The target is a DUF1488 family protein from Paraburkholderia.

Target sequence: MEAIIEETISEEAPRVLPDKSGVAFCITSGKTSADCVVSIRALEDWFWLPRGADTARVLTTFSDGYGRIRAVAERRVRASSGQHVYLKTDDFRSRG

Starting antibody Fv, with heavy (HC) and light (LC) chains each numbered sequentially: VH: EVQLQQSGPELVKPGASVKISCKASGYLSSFVQNNWMKQSPEKSLEWIGEINPKTGKTTDNQKFKAKATLTVDKSSSTAYMQLKSLTSEDSAVYYCARVLLLYWGQGTSVTVSS VL: DIVLTQSPASLAVSLGQRATISCRASESVDSDGVSELQWYQQKPGQPPKVLIYAGDDLQSGVPARFSGSGSGTDFSLNIHPVEEDDIAMYFCQQGKKKPLTFGGGTKLEIK

The two are predicted to dock like this:
């Protein structure tokens, strides 16, 4: 049984967007890579980010929530043929 | 600061080729996909394709497969698009974009005239 | 390919009134309950600027008088109240399926 080996990609190097509207990151899902953004509002609403937080706090919040953020992003990538995924607040409302 | 900087305008003759550059600065250089769009006068935007700046892997719109070749220089974070066998129908403004088409270059005007 | 049809192609609206732009997709652009549809504004000589992500999610820094609605195949961009700064072209764009596609555009003018 041969697993599909993904290249090392910048999954570990998220970036806060210059206008601070969200955090940009990339993921690998199967044989494809996808550019993703999670909105700052989603981090505030579902991951306890304080309003007006600085870049360091945003990245810490993203890192702490990464497992759930990535899972939602992967679901979206697998549900479409697109490689552009924008995660907004409503993408997390079904958490249970 | 300019985040995606494209090469300047091109005025060329039919049958020629041009190579348009798009240089990502700073944090944008790490992103997976560089996208290219065409906007001809009085027409909507058309997606030409995308290239992964790290691997050079492309996904092309079949409509542009014979017209456009996407490449990348990994060391400079610069994506390139070569347009070949130019005709007047290729006269347009060409854009690069990254991050879910959130960040766009300033555009490169290509004018093909006889 | 997913075809996006915008209407109207041109729209003239008095200052302070409402502008409504429609975008219809040839097939659903929804992915797991989320619409993969964006709205852009483009002023002459400038690249497009994103206004709305995912059908109805307002981009940071965009005035609240812009709003998006719809799902599946039918989407609308609303501008209320219309201001002079809103004179521009507006495009919808789907990200559900490659090739990525754009609507034909709607030109907004002030009466």
């Amino acid at each position: 049984m041969e697993a599909i080996i993904e290249e090392t990609i910048s999954e570990e190097a998220p970036r806060v967007l210059p206008d601070k509207s969200g955090v940009a990151f990339c993921i690998t899902s199967g044989k494809t890579s996808a550019d993703c953004v999670v909105s700052i509002r989603a981090l505030e609403d579902w991951f306890w980010l304080p309003r007006g937080a600085d870049t360091a706090r945003v990245l810490t919040t993203f890192s702490d929530g990464y497992g759930r953020i990535r899972a939602v992003a992967e679901r979206r990538v697998r549900a479409s043929s697109g490689q552009h995924v924008y995660l907004k607040t409503d993408d997390f409302r079904s958490r249970g | 600061e300019v985040q995606l900087q494209q090469s300047g305008p091109e005025l060329v003759k039919p049958g020629a080729s041009v190579k348009i550059s798009c240089k990502a600065s700073g944090y944008l250089s790490s992103f997976v996909q560089n996208n290219w769009m065409k906007q001809s006068p009085e027409k909507s935007l058309e997606w030409i394709g995308e290239i992964n700046p790290k691997t050079g892997k492309t996904t092309d719109n079949q409509k542009f497969k014979a017209k456009a070749t996407l490449t990348v220089d990994k060391s400079s974070s610069t994506a390139y698009m070569q347009l070949k066998s130019l005709t007047s129908e290729d006269s347009a403004v060409y854009y690069c974009a990254r991050v879910l088409l959130l960040y766009w270059g300033q555009g490169t005007s290509v004018t093909v005239s006889s | 390919d997913i075809v996006l049809t915008q209407s109207p192609a041109s729209l003239a609206v008095s200052l302070g009134q409402r502008a409504t732009i429609s975008c219809r997709a040839s097939e659903s652009v929804d992915s797991d309950g989320v619409s993969e549809l964006q709205w852009y504004q483009q002023k002459p000589g400038q690249p497009p600027k994103v206004l709305i992500y995912a059908g109805d999610d307002l981009q940071s820094g965009v005035p609240a008088r812009f709003s998006g609605s719809g799902s599946g195949t039918d989407f609308s961009l609303n501008i209320h109240p219309v201001e002079e700064d809103d004179i521009a072209m507006y495009f919808c764009q789907q990200g559900k399926k490659k090739p990525l596609t754009f609507g034909g555009g709607t030109k907004l003018e002030i009466k």

Nothing here was measured at the bench: all structures and outcomes are computational predictions.

## Round 1: HC S30G

HC S30G performed on a par with the starting sequence in silico and was not kept. Ser30, in CDR-H1, had donated or accepted a hydrogen bond at target Arg15, whereas glycine made no persistent contact. HC Glu50 meanwhile gained a hydrogen bond to target His84, so the serine's bond was apparently dispensable or compensated.

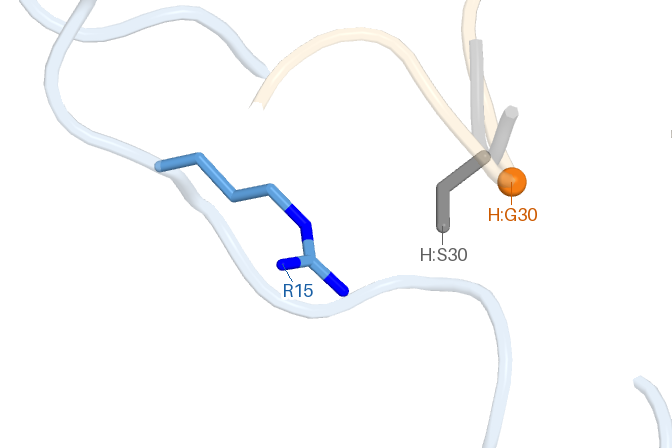
HC S30G near target Arg15, with the old side chain in gray, the new one in orange and target residues in blue. Only one of the repeated predictions is pictured each time, with dashes for its possible hydrogen bonds; the text goes by what most predictions agree on, which may be fewer bonds.

## Round 2: HC V99L

HC V99L outperformed the starting sequence in silico and became the parent sequence. In CDR-H3, Val99 had only grazed target Leu17, Ala24, Asp35 and Val37, while leucine packed against Ala24 and Val37. Its extra carbon probably let it reach this nonpolar strand surface, outweighing the loss of the HC Ser30 bond to target Arg15 and of HC Tyr103 packing against target Pro18.

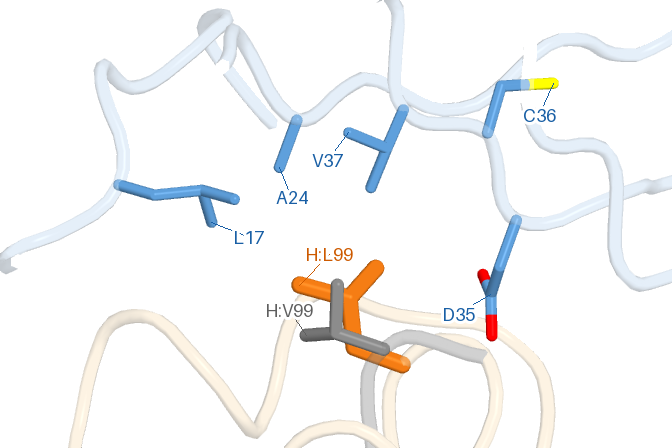
HC V99L among target Leu17, Ala24, Asp35 and Val37.

## Round 3: HC S30A + F31P

With HC S30A + F31P, the design underperformed the parent sequence by a wide margin and could not be placed reliably on the target. Ser30 had merely brushed target Glu11, but Phe31 had rested against target Ala24 and Phe25. Proline removes that aromatic ring and constrains the backbone, a plausible cause, although it was not tested alone.

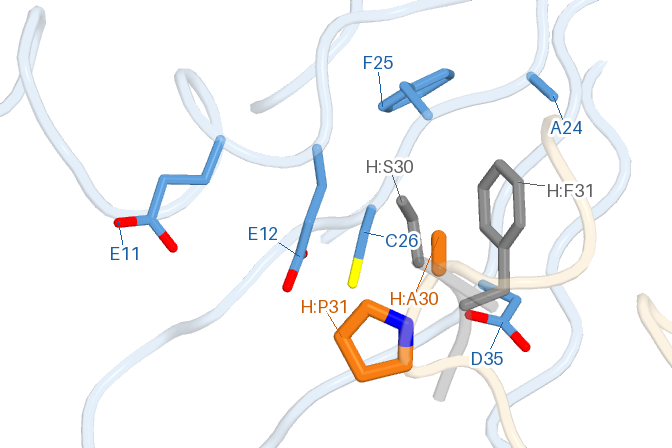
HC S30A + F31P with target Glu11, Ala24 and Phe25.

## Round 4: HC Y103M + LC Y53F

The pair HC Y103M + LC Y53F underperformed severely in silico, leaving no dependable model of the complex. HC Tyr103 had lain at the fringe of target Leu17 and Pro18, and the framework residue LC Tyr53 had packed against target Tyr86. One mutation removed a ring and the other a hydroxyl; which loss mattered remained unresolved.

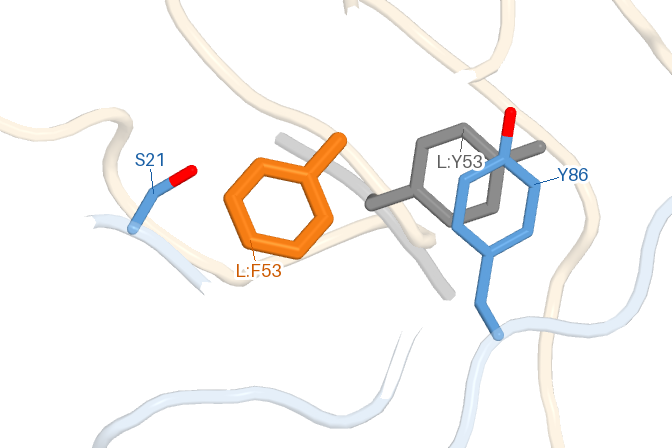
LC Y53F beside target Ser21 and Tyr86.

## Round 5: LC K96Y

LC K96Y underperformed the parent sequence. In CDR-L3, tyrosine kept the backbone hydrogen bond to target Ser81, added another to Gly82 and packed against Ser80. Elsewhere, however, LC Ser31 lost its bond to the backbone of target Ala79, and LC Asp57 gave up target Tyr86 while gaining a salt bridge to Lys88. The local gains seem to have cost more along the rest of the light chain.

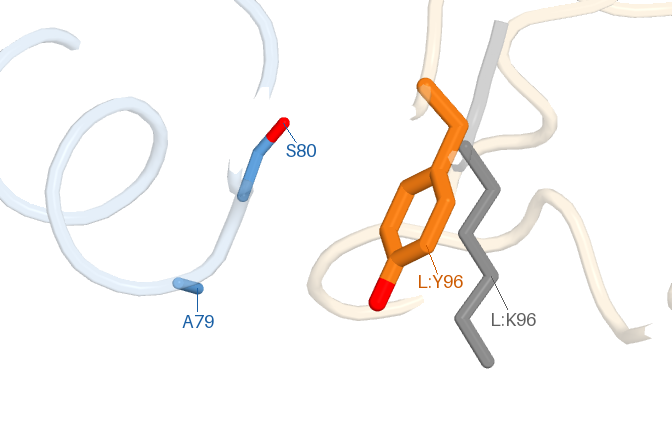
LC K96Y next to target Ala79 and Ser80.

## Round 6: HC E50R + LC D57K

HC E50R + LC D57K underperformed heavily, and the predicted binding mode became uncertain. HC Glu50 had lightly touched target Gln83 and His84, while LC Asp57 had hydrogen-bonded to target Tyr86 and packed against it and Lys88. Both mutations reversed a negative charge. Repulsion between the new lysine and target Lys88 was one possibility, but the arginine could also have contributed.

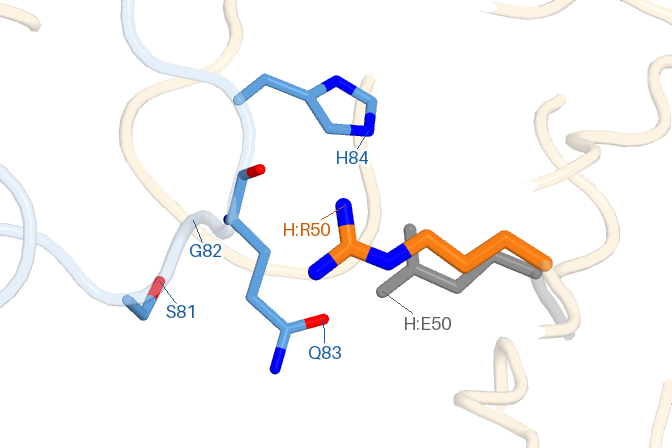
HC E50R near target Gln83 and His84.

## Round 7: HC Y27E

In silico, HC Y27E underperformed the parent sequence. Like the tyrosine, glutamate packed against target Arg15, and it added a hydrogen bond through its backbone; HC Tyr103 also regained target Pro18. These contacts did not explain the decline. No salt bridge formed with Arg15, a reminder that neighboring opposite charges need not pair.

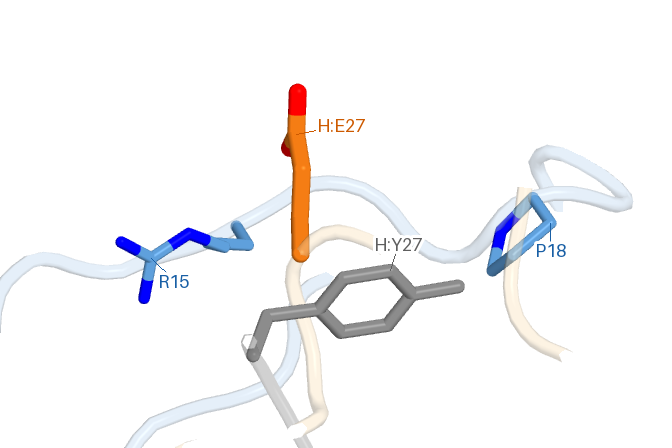
HC Y27E beside target Arg15 and Pro18.

## Round 8: HC L99E + LC K98R

Combining HC L99E + LC K98R gave a design that greatly underperformed and had no trustworthy placement. HC Leu99 had covered target Ala24 and Val37, whereas LC Lys98 had only skimmed target Ser81, Gly82 and Gln83. A carboxylate on a nonpolar patch, close to target Asp35, was the likelier culprit, though the pairing prevented a firm assignment.

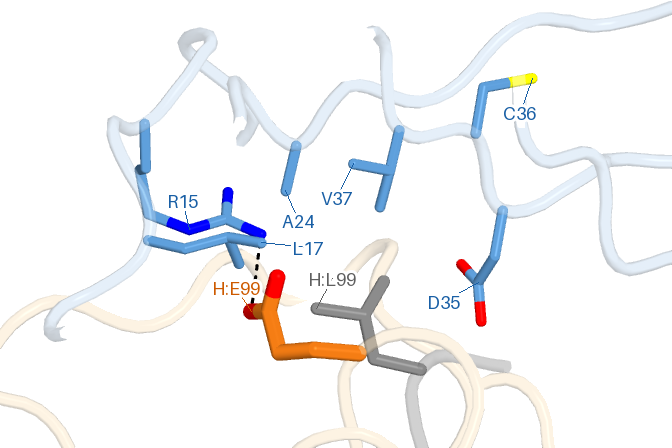
HC L99E among target Ala24, Asp35 and Val37.

## Round 9: HC L100N

HC L100N on its own underperformed drastically, with no convincing complex predicted. Leu100 had spanned target Asp35, Cys36 and Val37 on one strand and His84, Val85 and Tyr86 on another. Asparagine is similar in size but polar, so the site probably needed a nonpolar side chain fitted closely between those strands.

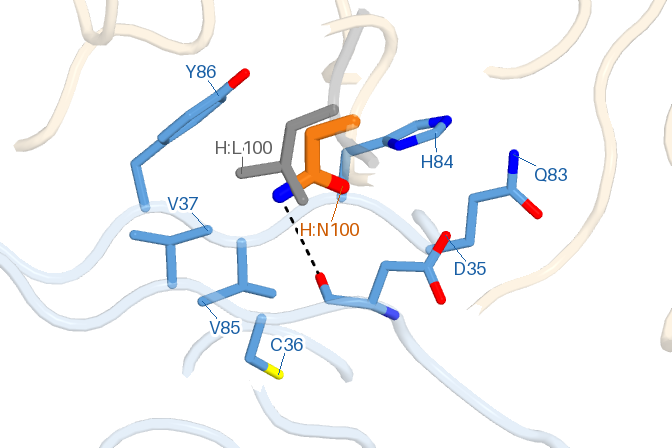
HC L100N between target Asp35 to Val37 and His84 to Tyr86.

## Round 10: HC L102F

The parent sequence far outperformed HC L102F, whose position on the target was left in doubt. Leu102 had made only glancing contact with target Leu17 and Val37, too little to explain so large an effect. The rigid ring may have crowded its surroundings or altered the shape of CDR-H3.

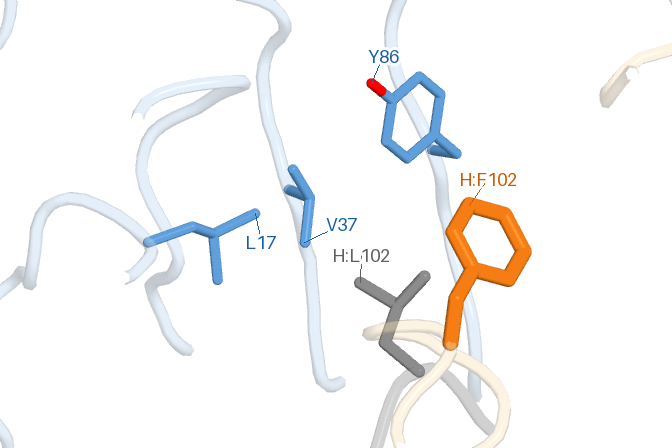
HC L102F near target Leu17, Val37 and Tyr86.

## Round 11: HC S29L

HC S29L outperformed the parent sequence by a wide margin in silico and was carried forward alongside HC V99L. Neither serine nor leucine made lasting contact with the target. Instead, neighboring HC Leu28 now packed against target Leu17 and Pro18, and HC Glu50 hydrogen-bonded to target His84. The benefit was presumably indirect, with Leu29 settling CDR-H1 into a shape that presented Leu28.

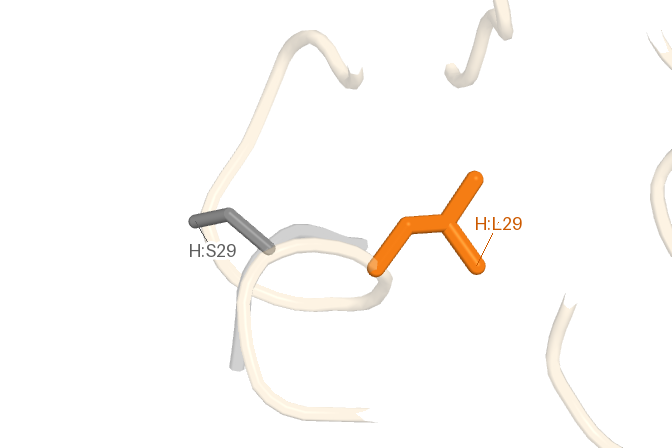
HC S29L, with no target residue close enough to be drawn.

## Round 12: HC L101A

Against the updated parent sequence, HC L101A underperformed sharply and yielded no reliable docked structure. Leu101 had packed against target His84. A methyl group probably could not cover the imidazole ring, and the truncation may also have loosened CDR-H3.

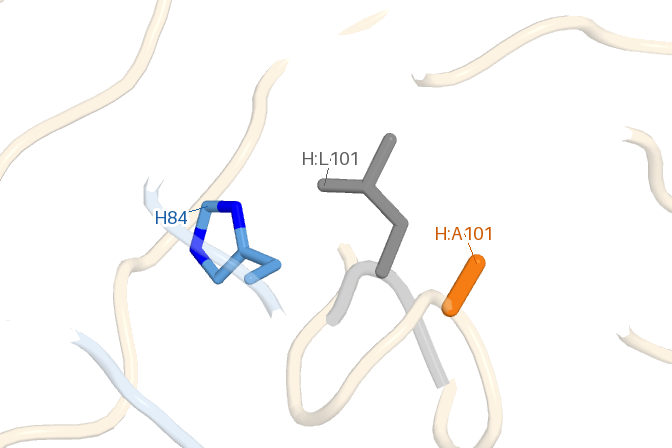
HC L101A facing target His84.

## Round 13: HC L100F

HC L100F strongly underperformed in silico. Phenylalanine kept the leucine's contacts and added target Val85, and some other contacts appeared, including HC Phe31 against target Cys26. However, HC Leu101 came away from target His84, and LC Asp57 again traded target Tyr86 for a salt bridge to Lys88. The bulkier ring likely displaced its neighbors. Read with Round 9, this suggested that both size and polarity mattered here.

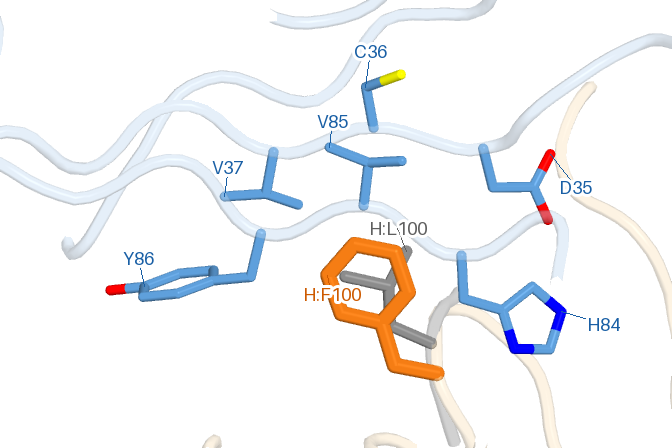
HC L100F among target Asp35, Val37, His84, Val85 and Tyr86.

## Round 14: HC S30T + LC V34T

HC S30T + LC V34T outperformed the parent sequence, and both mutations were retained. HC position 30 stayed clear of the target. In CDR-L1, Val34 had packed against target Arg76; threonine preserved this while also packing against and hydrogen-bonding to target Asp91. LC Asp32 gained a salt bridge to target Arg95, and LC Lys96 lost a backbone bond to target Ser80. A hydroxyl on a valine-sized side chain plausibly suited this charged surface, but neither mutation was tested separately.

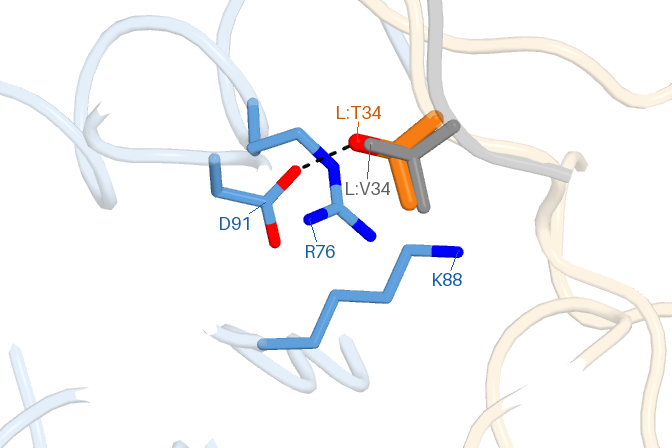
LC V34T with target Arg76, Lys88 and Asp91.

## Round 15: HC Q33K

HC Q33K roughly matched the parent sequence in silico and was not adopted. Lysine kept the glutamine's backbone bond to target Asp35 and added hydrogen bonds to target Gln83 and the backbone of target Ser33. Despite further gains elsewhere, HC Glu50 lost its bond to target His84, LC Lys98 its bond to Gln83, and LC Glu36 its salt bridge to Arg76. Gains and losses apparently cancelled.

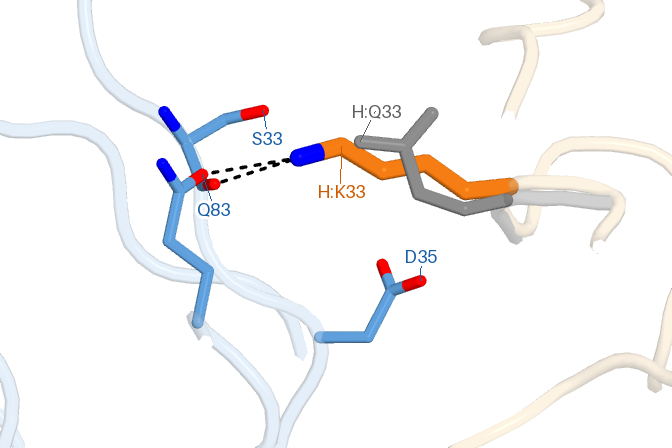
HC Q33K near target Ser33, Asp35 and Gln83.

## Round 16: HC L102H

With HC L102H, the design underperformed markedly and no credible binding geometry emerged. Leu102 had only just reached target Leu17, so direct contacts again explained little. Since phenylalanine had fared similarly, the position may have disfavored flat rings, polar or not, for reasons internal to the antibody.

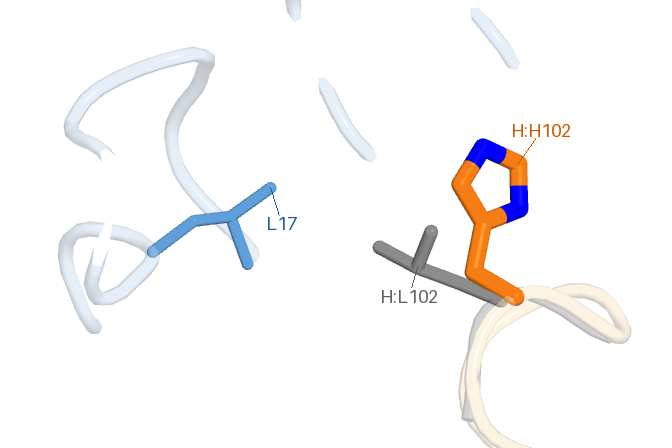
HC L102H beside target Leu17.

## Round 17: HC V32Y + LC D56L

HC V32Y + LC D56L fell far behind, underperforming the parent sequence in silico. HC Tyr32 extended the valine's packing from target Asp35 to Ala24 and Phe25. LC Leu56, however, scarcely met target Lys88, with which the aspartate had formed a salt bridge. LC Asp57 also lost its bond to target Tyr86, and LC Thr34 its packing against target Asp91. Either the missing charge or the added bulk could have been responsible.

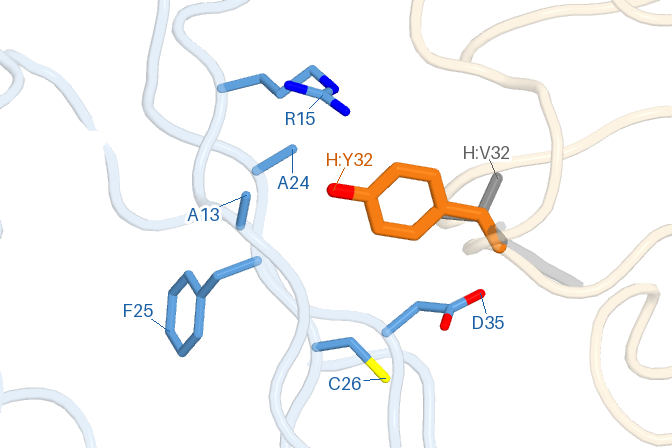
HC V32Y among target Ala24, Phe25 and Asp35.

## Round 18: LC Y53D

LC Y53D underperformed by a large margin, and the model could no longer settle on an arrangement of the complex. Tyr53 had packed against target Tyr86. The short, charged aspartate was presumably unable to replace that contact between aromatic residues.

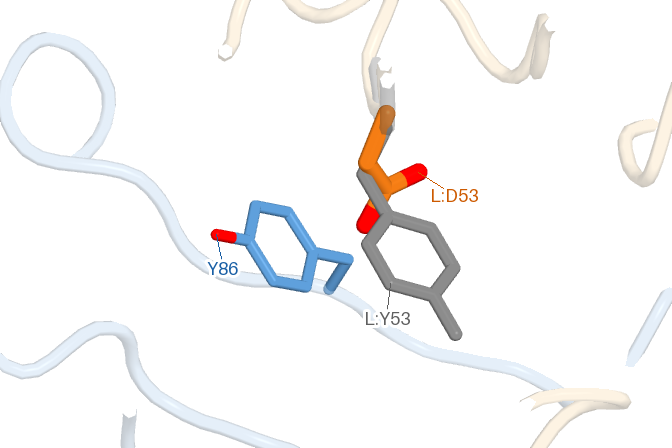
LC Y53D next to target Tyr86.

## The resulting design and the target's preferences

The best design came from Round 14 and carried HC S29L + S30T + V99L with LC V34T. It far outperformed the starting sequence in silico, and its interface was predicted with confidence.

Its sequence was: VH: EVQLQQSGPELVKPGASVKISCKASGYLLTFVQNNWMKQSPEKSLEWIGEINPKTGKTTDNQKFKAKATLTVDKSSSTAYMQLKSLTSEDSAVYYCARLLLLYWGQGTSVTVSS VL: DIVLTQSPASLAVSLGQRATISCRASESVDSDGTSELQWYQQKPGQPPKVLIYAGDDLQSGVPARFSGSGSGTDFSLNIHPVEEDDIAMYFCQQGKKKPLTFGGGTKLEIK

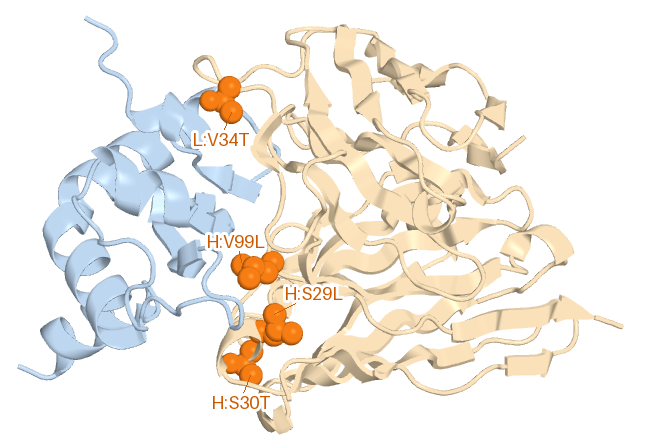
The whole final complex, with the target in pale blue, the binder in pale orange and side chains differing from the start as orange spheres.

On the heavy chain, the predictions favored leucines in CDR-H3: Leu99 against target Ala24 and Val37, Leu100 between the strands bearing Val37 and Val85, Leu101 against His84, and Leu102 despite its scant contact. In CDR-H1, they favored Tyr27 against target Arg15 and leucine at position 29, which appeared to help Leu28 reach target Leu17 and Pro18.

On the light chain, they favored designs with acidic residues facing the target's basic ones: Asp32 with Arg75 and Arg95, Glu36 with Arg76, and Asp56 with Lys88. The best design also had a small hydroxyl side chain, LC Thr34, at target Asp91, while LC Tyr53 and Asp57 held target Tyr86.

The predictions argued against polar, truncated or aromatic replacements for the CDR-H3 leucines, and against removing acidic residues near target Lys88. They also disfavored extra local contacts bought at the expense of existing ones: every modelled complex that lost the bond from LC Asp57 to target Tyr86 underperformed.